User: The target is phage tail protein: MKAKVRSILQTHLSKLGEFNTAWEGIKNPFTLPYQTVWLTVSTTKTGAISSKPHAEESGFMQVTLYYPAGNGTQEIEERASQLQKHFYGQSFIKENVQVVIHSPPVIGGIFLNDDKLALPITINYSAYEL
The starting antibody Fv, numbered sequentially along each chain, is: VH: EVQLVQSGAEVKKPGESLKISCKGSGYTFIRYYVGWVRQMPGKGLEWMGMILPHVSDIYYSEKFKVQVTISADKSISTAYLQWSSLKASDTAMYYCARDDKSDGKAMDYWGQGTLVTVSS VL: DIVMTQTPLSLSVTPGQPASISCRSSQSLLYSYPNTGLHWYLQKPGQSPQLLIYEVSNRFSGVPDRFSGSGSGTDFTLKISRVEAEDVGVYYCMQELGPLYTFGQGTKVEIK

Backbone model:
């Protein structure tokens, strides 16, 4: 379940275009701007639609944007808005797994992290076996 | 062959309740959203909302959000559109349509329509 | 709500001549990248609507190649290179920027 969810969501993020990315477990880039990507499973369930068990999972993909401090907030906010629209209301299928993004991704507050602006975006998902 | 078959025409009075149906066949019903579209006499198409039957993931147009209830029974591959209290202004043709969101084909196959007439 | 505006609202075409229908959205549809959620439907007289073009320019199964779609951002066009009698009906554009869809007003196409 989680590996298919990761593949779906990370692939869809990449379709937005080239962007400097630290994937989960990979070192952060040296140059700004960049994004970090983490996937967290919040709940798992087993249901039965027929004689076979069906897995259900919910969680979120955390995308944190990092931009140079001192250039204002327009660029980081524009990318956050693009990410929100890119994921909201989407439905994905890979093999026997469907993933849905029912709610708009949550855009957090900008904060300073060292010499960078940081902006967390939480993309809540639900995943189901078909 | 993909088919959506809707329940028959309805003649109702104001204040009555109504539930119309849309049965999907020839495809994996729970994989796709089912959308509802209103067409008032002599007017254009109005999107009302949609449901993913597998998990009851529902979206409503703001205009229709408090006017109708969208639901599904995945065990019989059927989606529903329901009014608790009909008005004469609800007189319209109502279509259901399959929505292949994962493949970018919004409302690719349509039901035959259900004519709802609400009059005193 | 995103408002979709079609022009013209009515069109009479001599058989075999081209037709063009414009659709404009009240806000950009670019944020549905890589695929812009702009779709075209035809409702023939007495029939249910049918999908013609999905995601700006992709013809749905069974749709003749005389139908083509183009555009980006806020401005989109459906073209029929040679109108035939079977093309009579009302054409609708529809936006899918997010999960809340809206249709244009429709363009009635008739044969002279």
């Amino acid at each position: 379940m989680k590996a298919k969810v990761r593949s779906i969501l990370q692939t869809h993020l990449s379709k937005l275009g080239e962007f400097n990315t630290a994937w989960e477990g990979i070192k952060n880039p040296f140059t700004l701007p960049y994004q970090t990507v983490w996937l967290t499973v919040s709940t798992t369930k087993t249901g039965a639609i027929s004689s076979k068990p069906h897995a259900e999972e919910s969680g979120f993909m955390q995308v944190t944007l990092y931009y140079p401090a001192g250039n204002g907030t327009q660029e980081i906010e524009e990318r956050a808005s693009q990410l929100q629209k890119h994921f909201y209301g989407q439905s994905f299928i890979k093999e026997n797994v469907q993933v849905v993004i029912h709610s708009p991704p949550v855009i957090g507050g900008i904060f300073l992290n060292d010499d960078k602006l940081a902006l967390p975006i939480t993309i809540n998902y639900s995943a189901y076996e078909l | 062959e993909v088919q959506l078959v809707q329940s028959g025409a309805e003649v109702k009075k104001p204040g009555e309740s109504l539930k119309i149906s849309c049965k999907g066949s020839g495809y994996t019903f729970i994989r796709y959203y089912v959308g509802w579209v209103r067409q008032m006499p002599g007017k254009g198409l109005e999107w009302m909302g949609m449901i993913l039957p597998h998990v009851s993931d529902i979206y409503y147009s703001e205009k229709f959000k408090v006017q109708v209830t969208i639901s599904a029974d995945k065990s019989i591959s059927t989606a529903y559109l329901q009014w608790s209290s009909l008005k004469a202004s609800d007189t319209a043709m109502y279509y259901c349509a399959r929505d292949d969101k994962s493949d970018g084909k919004a409302m690719d196959y349509w039901g035959q329509g259900t004519l709802v007439t609400v009059s005193s | 709500d995103i408002v979709m505006t079609q022009t013209p609202l009515s069109l009479s075409v001599t058989p075999g001549q081209p037709a063009s229908i414009s659709c404009r959205s009240s806000q950009s549809l670019l944020y549905s990248y890589p695929n812009t959620g702009l779709h075209w439907y035809l409702q023939k007289p007495g029939q249910s609507p049918q999908l013609l073009i999905y995601e700006v320019s992709n013809r749905f199964s069974g749709v003749p190649d005389r139908f083509s779609g183009s555009g980006s951002g806020t401005d989109f066009t459906l073209k029929i290179s040679r109108v035939e009698a079977e093309d009579v009906g009302v054409y609708y554009c529809m936006q899918e920027l997010g999960p809340l869809y809206t249709f244009g007003q429709g363009t009635k196409v008739e044969i002279k």

Model: All structures and changes in binding described here are computed, not measured.

User: The first mutant pairs VH Y33M in CDR-H1 with VL T36Y in CDR-L1. The old tyrosine rests against target S91, while the threonine has no stable contact. What happens?

Model: The pair gives a predicted loss, so the starting design remains the parent sequence. VH M33 only grazes target G89 and S91, VL Y36 finds no partner, and VL Y31 leaves target Q82 and K85. Losing the VH ring may loosen the fit, but the swaps are not separated here.

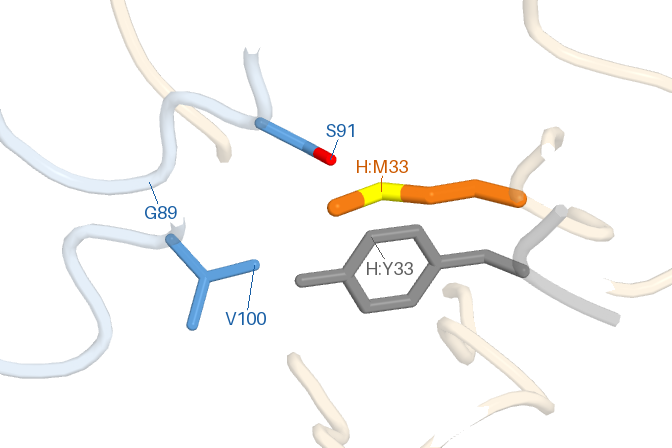
VH Y33M near target G89, S91 and V100, with the old side chain gray, the new one orange and target residues blue. Dashes in these pictures mark polar contacts in a single prediction; the text follows the consensus of the predictions, so the two can differ.

User: What about VH T28D? This CDR-H1 threonine makes no lasting contact with the target.

Model: It is predicted to be deleterious and is dropped. The aspartate makes no contact either, and VL Y31 adds a backbone hydrogen bond to target H86. The contacts do not explain the result.

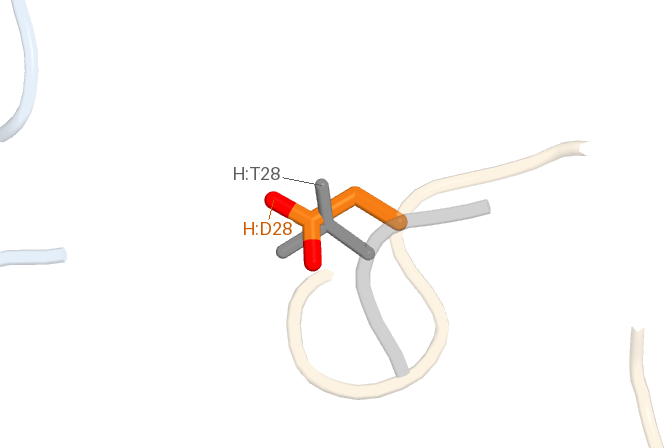
VH T28D, with no target residue close enough to draw.

User: And VH S102Y with VL Y31G? The CDR-H3 serine brushes target S91, F92 and I93, and the CDR-L1 tyrosine lies against target Q82 and K85.

Model: This is a predicted loss, and neither swap is kept. VH Y102 meets target F92 and I93, while VL G31 offers only a backbone hydrogen bond to target H86. Taking a ring off the target helix may cost more than the new ring returns.

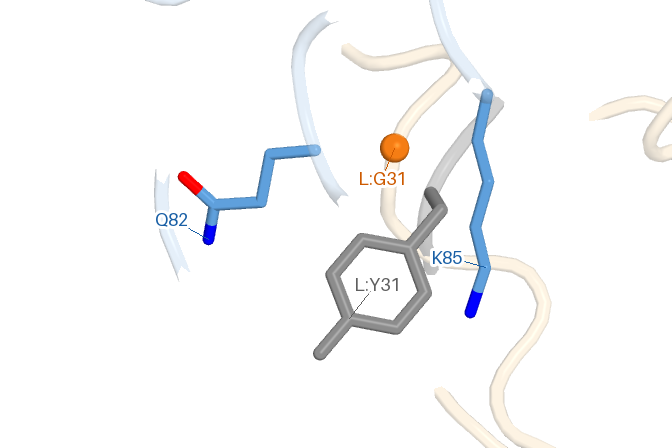
VL Y31G beside target Q82 and K85.

User: VH H54, in CDR-H2, touches target Y128 and hydrogen-bonds to the backbone of target E129. What does H54L do?

Model: The swap is predicted to be neutral, so the parent sequence stands. Leucine gives up that bond but contacts target Q98, Y128 and L130. VH R31 gains hydrogen bonds to target E95, V97 and Q98, while VH Y59 loses its packing against target H102. These changes plausibly cancel.

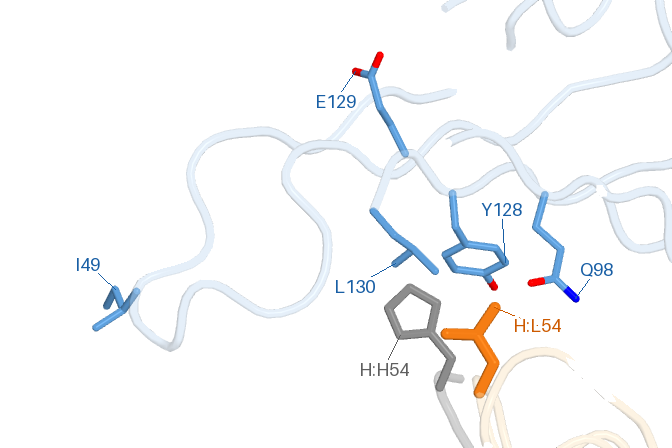
VH H54L among target Q98, Y128, E129 and L130.

User: Suppose VH H54L comes with VH V55I, whose valine also leans on target Y128?

Model: Together they give a predicted gain and become the new parent sequence. VH L54 contacts target Y128 and L130, VH I55 stays against target Y128, and VH R31 gains the same hydrogen bonds. Since H54L alone changes little, isoleucine appears to tip the balance, perhaps because its extra carbon fills out this hydrophobic patch.

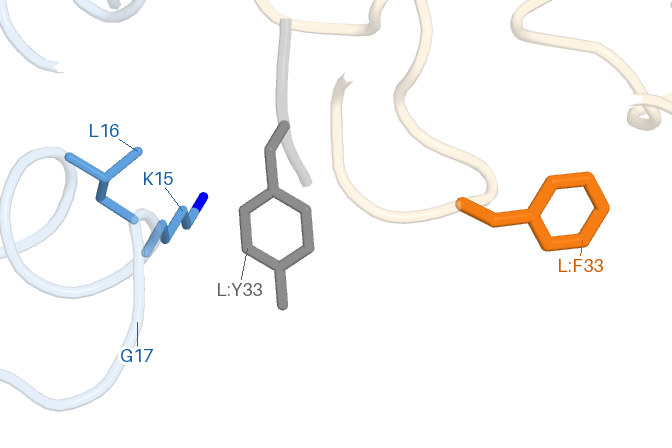
VL Y33F laid onto the earlier design's pose, near target K15, L16 and G17.

User: How does the earlier mutant with VH Y33T and VL Y33F, made on the starting sequence just before that pair, compare with the start? There VH Y33 contacts target S91, while VL Y33 in CDR-L1 touches target L16 and bonds through its backbone to target H86.

Model: It gives a large predicted loss and is not carried forward, leaving VH H54L and V55I as the only swaps in the parent sequence. No reliable bound arrangement emerges for that mutant, so its contacts cannot be read. Removing the VH ring or the VL hydroxyl could be responsible.

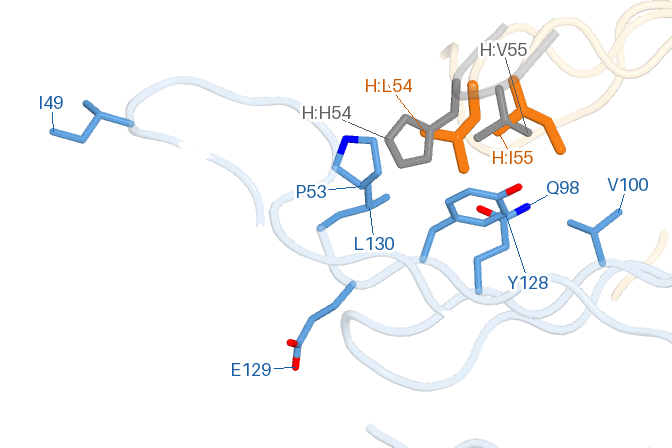
VH H54L and V55I near target V100, Y128 and L130.

User: In the new parent sequence, VH Y59 in CDR-H2 lies against target Y88 and H102, hydrogen-bonding to both the backbone and side chain of that histidine. How does Y59M fare?

Model: It is predicted to be strongly deleterious and is discarded. The complex cannot be modelled with confidence. Methionine has neither a ring nor a hydroxyl, which suggests that the tyrosine's mix of packing and hydrogen bonding anchors this loop.

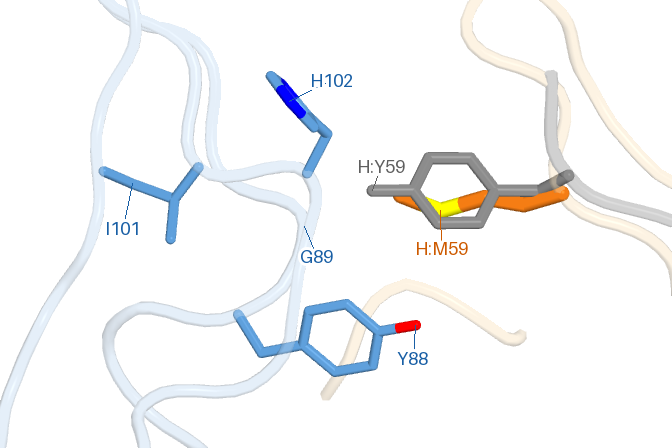
VH Y59M with target Y88, G89, I101 and H102.

User: What of VH I55L plus VL Y31I? The old isoleucine touches target Y128, and the tyrosine target Q82 and K85.

Model: A predicted loss leaves the parent sequence unchanged. VH L55 reaches target V100 and Y128, VL I31 contacts target H86 instead, and VH Y59 loses packing and a hydrogen bond with target H102. Either the altered branching or the missing ring could be the cause.

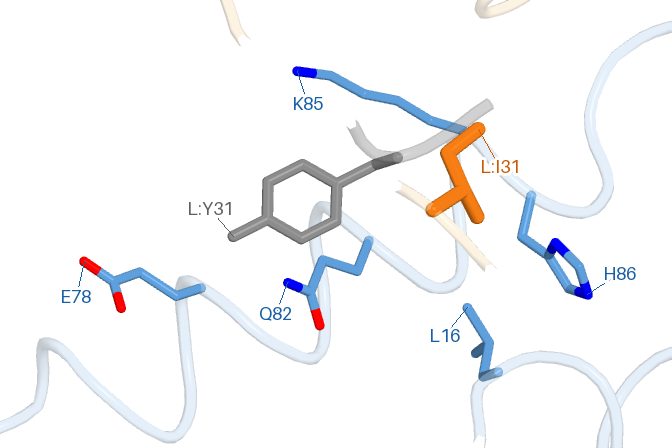
VL Y31I near target Q82, K85 and H86.

User: Next is VH L54F with VH S102G. The leucine contacts target Y128 and L130. The serine touches target I93 and hydrogen-bonds to the backbones of target S91 and I93.

Model: This mutant is predicted to be deleterious and is set aside. VH F54 keeps target Y128 but trades L130 for the target's I49 and H54. VH G102 retains only the backbone bond to target S91. The bulkier ring may sit less well, or the lost hold on target I93 may matter more.

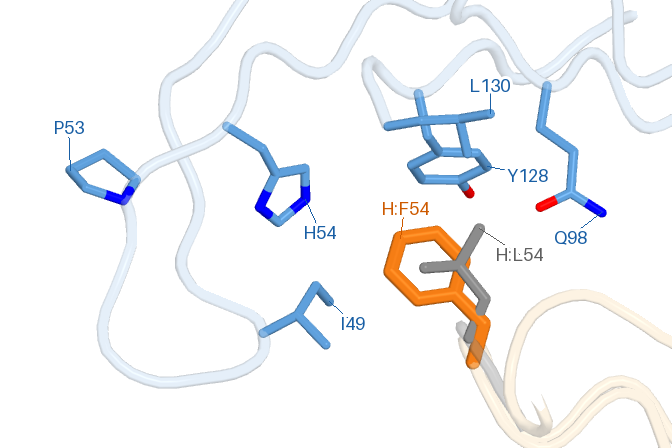
VH L54F among target I49, H54, Y128 and L130.

User: What does VH T28D do on the current parent sequence, where the threonine still has no stable contact?

Model: Here it is predicted to be beneficial, and it joins the parent sequence. VH D28 remains out of contact, though VH K101 now meets target Q90 and VL Y33 meets target H12. Those shifts elsewhere offer no clear explanation. The same swap is a predicted loss on the starting sequence, so its effect seems indirect and dependent on context.

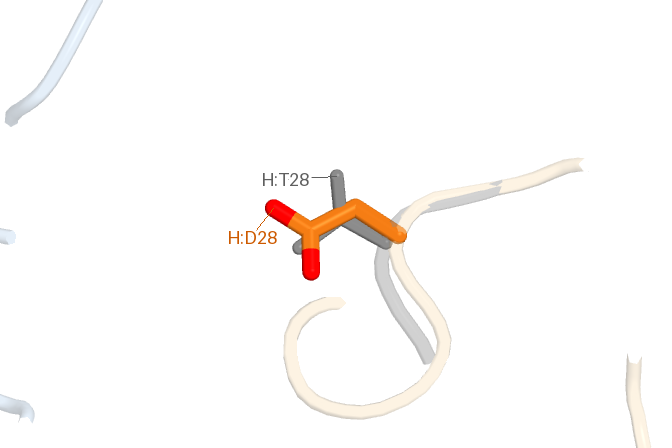
VH T28D, with no target residue near enough to appear.

User: How about VL T36Y with VL L97D? The threonine is still out of contact, and the CDR-L3 leucine rests on target K85.

Model: Predicted binding is essentially unchanged, and neither swap is adopted. VL D97 forms a salt bridge with target K85, VL Y36 has no steady partner, and VL Y33 loses target H12. The charge pair may merely repay the lost packing and the cost of shedding water.

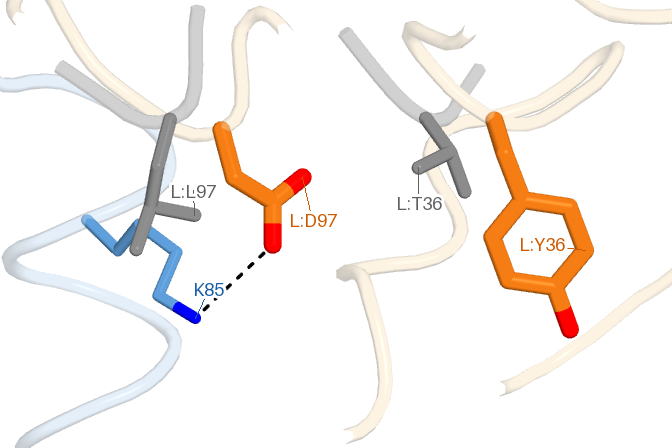
VL L97D and T36Y, shown with target K85.

User: And VH I30L with VH S102D? The CDR-H1 isoleucine contacts target K52, while the serine touches target I93 and bonds to its backbone.

Model: The result is a predicted loss, so both are dropped. VH D102 preserves the serine's contacts and adds target F92. However, VH L30 loses target K52, and framework residue VH K74 loses its hydrogen bond to that lysine's backbone. This points toward I30L, although a charge beside the target's hydrophobic F92 and I93 could also be costly.

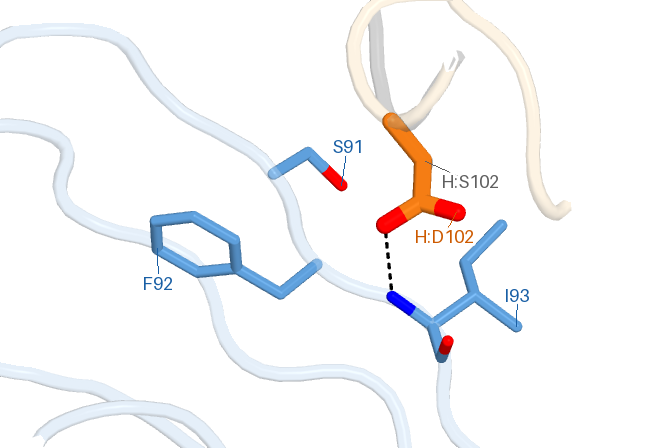
VH S102D beside target S91, F92 and I93.

User: VH Y33 now only skims target S91 and V100. What does Y33M do alone?

Model: It is predicted to be deleterious, and tyrosine stays. Methionine lightly touches target G89 and S91. Nearby binder residues gain contacts with target Q98 and V100, but VH Y59 lets go of target H102 and VH K74 of target K52. The tyrosine may help position the surrounding interface despite touching little itself.

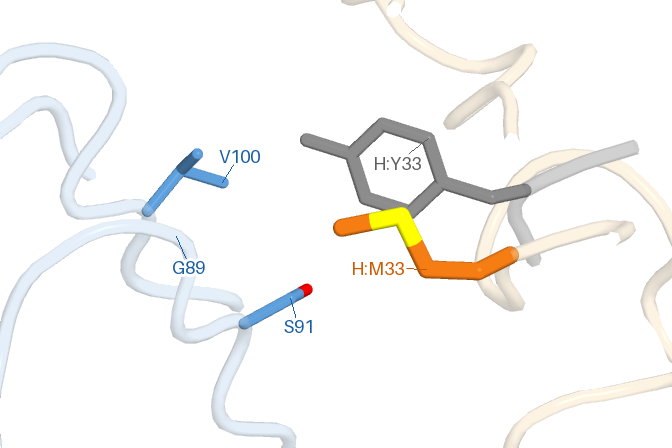
VH Y33M with target G89, S91 and V100.

User: VH I55 sits against target V100 and Y128. What follows from I55F?

Model: A large predicted loss follows, so isoleucine is retained. Phenylalanine keeps target V100 but leaves Y128 for target H102 and S126. VH L54 loses target L130, and VH R31 loses its bonds to the backbones of target E95 and V97. The ring is probably too large and displaces its neighbours.

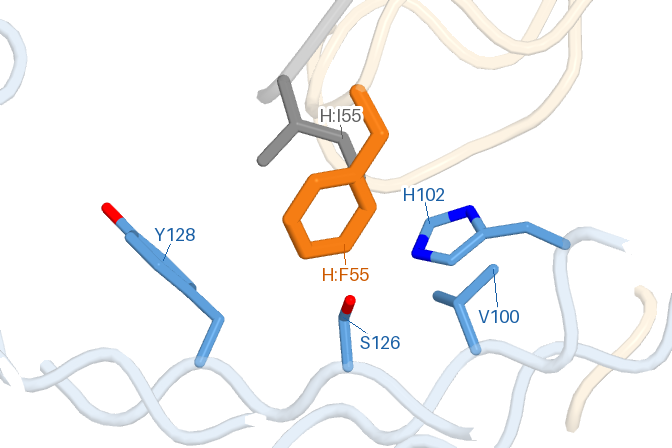
VH I55F among target V100, H102, S126 and Y128.

User: What about VH Y33F, which removes just the hydroxyl from the tyrosine skimming target S91 and V100?

Model: That is a predicted loss and is not kept. VH F33 grazes target G89 and S91. Despite some new contacts elsewhere, VH D57 loses its hydrogen bond to target H102, and VH Y59 its packing there. The ring alone seems insufficient, though no direct bond from the hydroxyl to the target explains why.

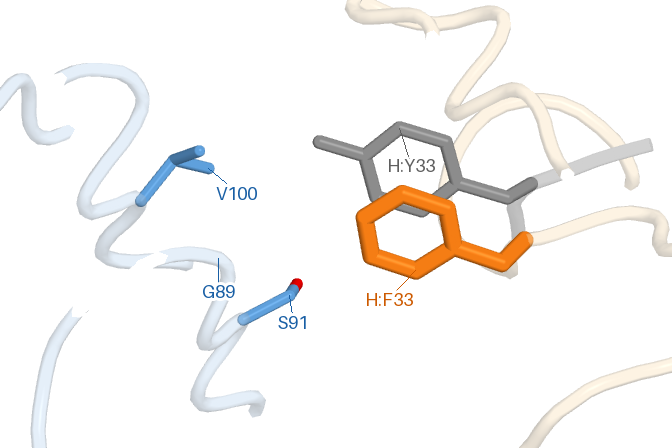
VH Y33F near target G89, S91 and V100.

User: Which design comes out best, and what does this target want from a binder?

Model: The best carries VH T28D, H54L and V55I, a large predicted gain over the start, with a confidently modelled interface: VH: EVQLVQSGAEVKKPGESLKISCKGSGYDFIRYYVGWVRQMPGKGLEWMGMILPLISDIYYSEKFKVQVTISADKSISTAYLQWSSLKASDTAMYYCARDDKSDGKAMDYWGQGTLVTVSS VL: DIVMTQTPLSLSVTPGQPASISCRSSQSLLYSYPNTGLHWYLQKPGQSPQLLIYEVSNRFSGVPDRFSGSGSGTDFTLKISRVEAEDVGVYYCMQELGPLYTFGQGTKVEIK

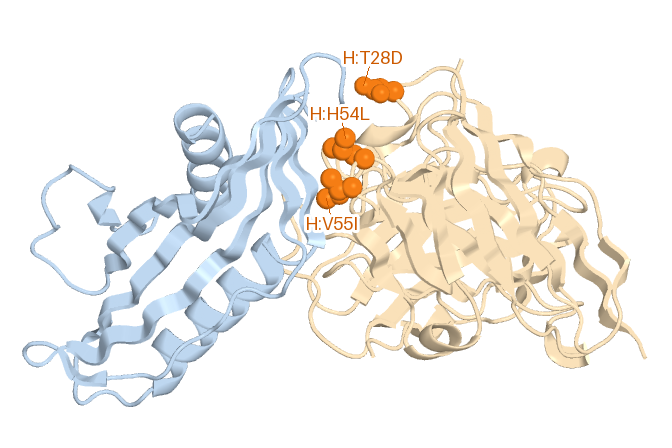
The whole final complex, with the target pale blue, the binder pale orange and side chains that differ from the start as orange spheres.

The predictions favor medium-sized aliphatic side chains, VH L54 and I55, against the target patch of V100, Y128 and L130. Beside them they favor tyrosine at VH 59, which joins VH D57 in holding target H102, and tyrosine at VH 33 despite its light contact.

VH R31 supplies hydrogen bonds to target E95, V97 and Q98, and VH I30 meets target K52. VH K101 and the small, polar S102 bond to the target backbone at G89 and I93. VL Y31 and Y33 lay aromatic rings against the target helices, and VL P99 covers target Y88 and G89. Aspartate at VH 28 is favored only with the two CDR-H2 swaps in place.

The predictions argue against phenylalanine at VH 55, methionine at VH 59, and either at VH 33. Less certainly, because the evidence comes from paired swaps, they disfavor removing the VL Y31 ring, putting phenylalanine at VH 54, or replacing VH I30, VH S102 or VL Y33.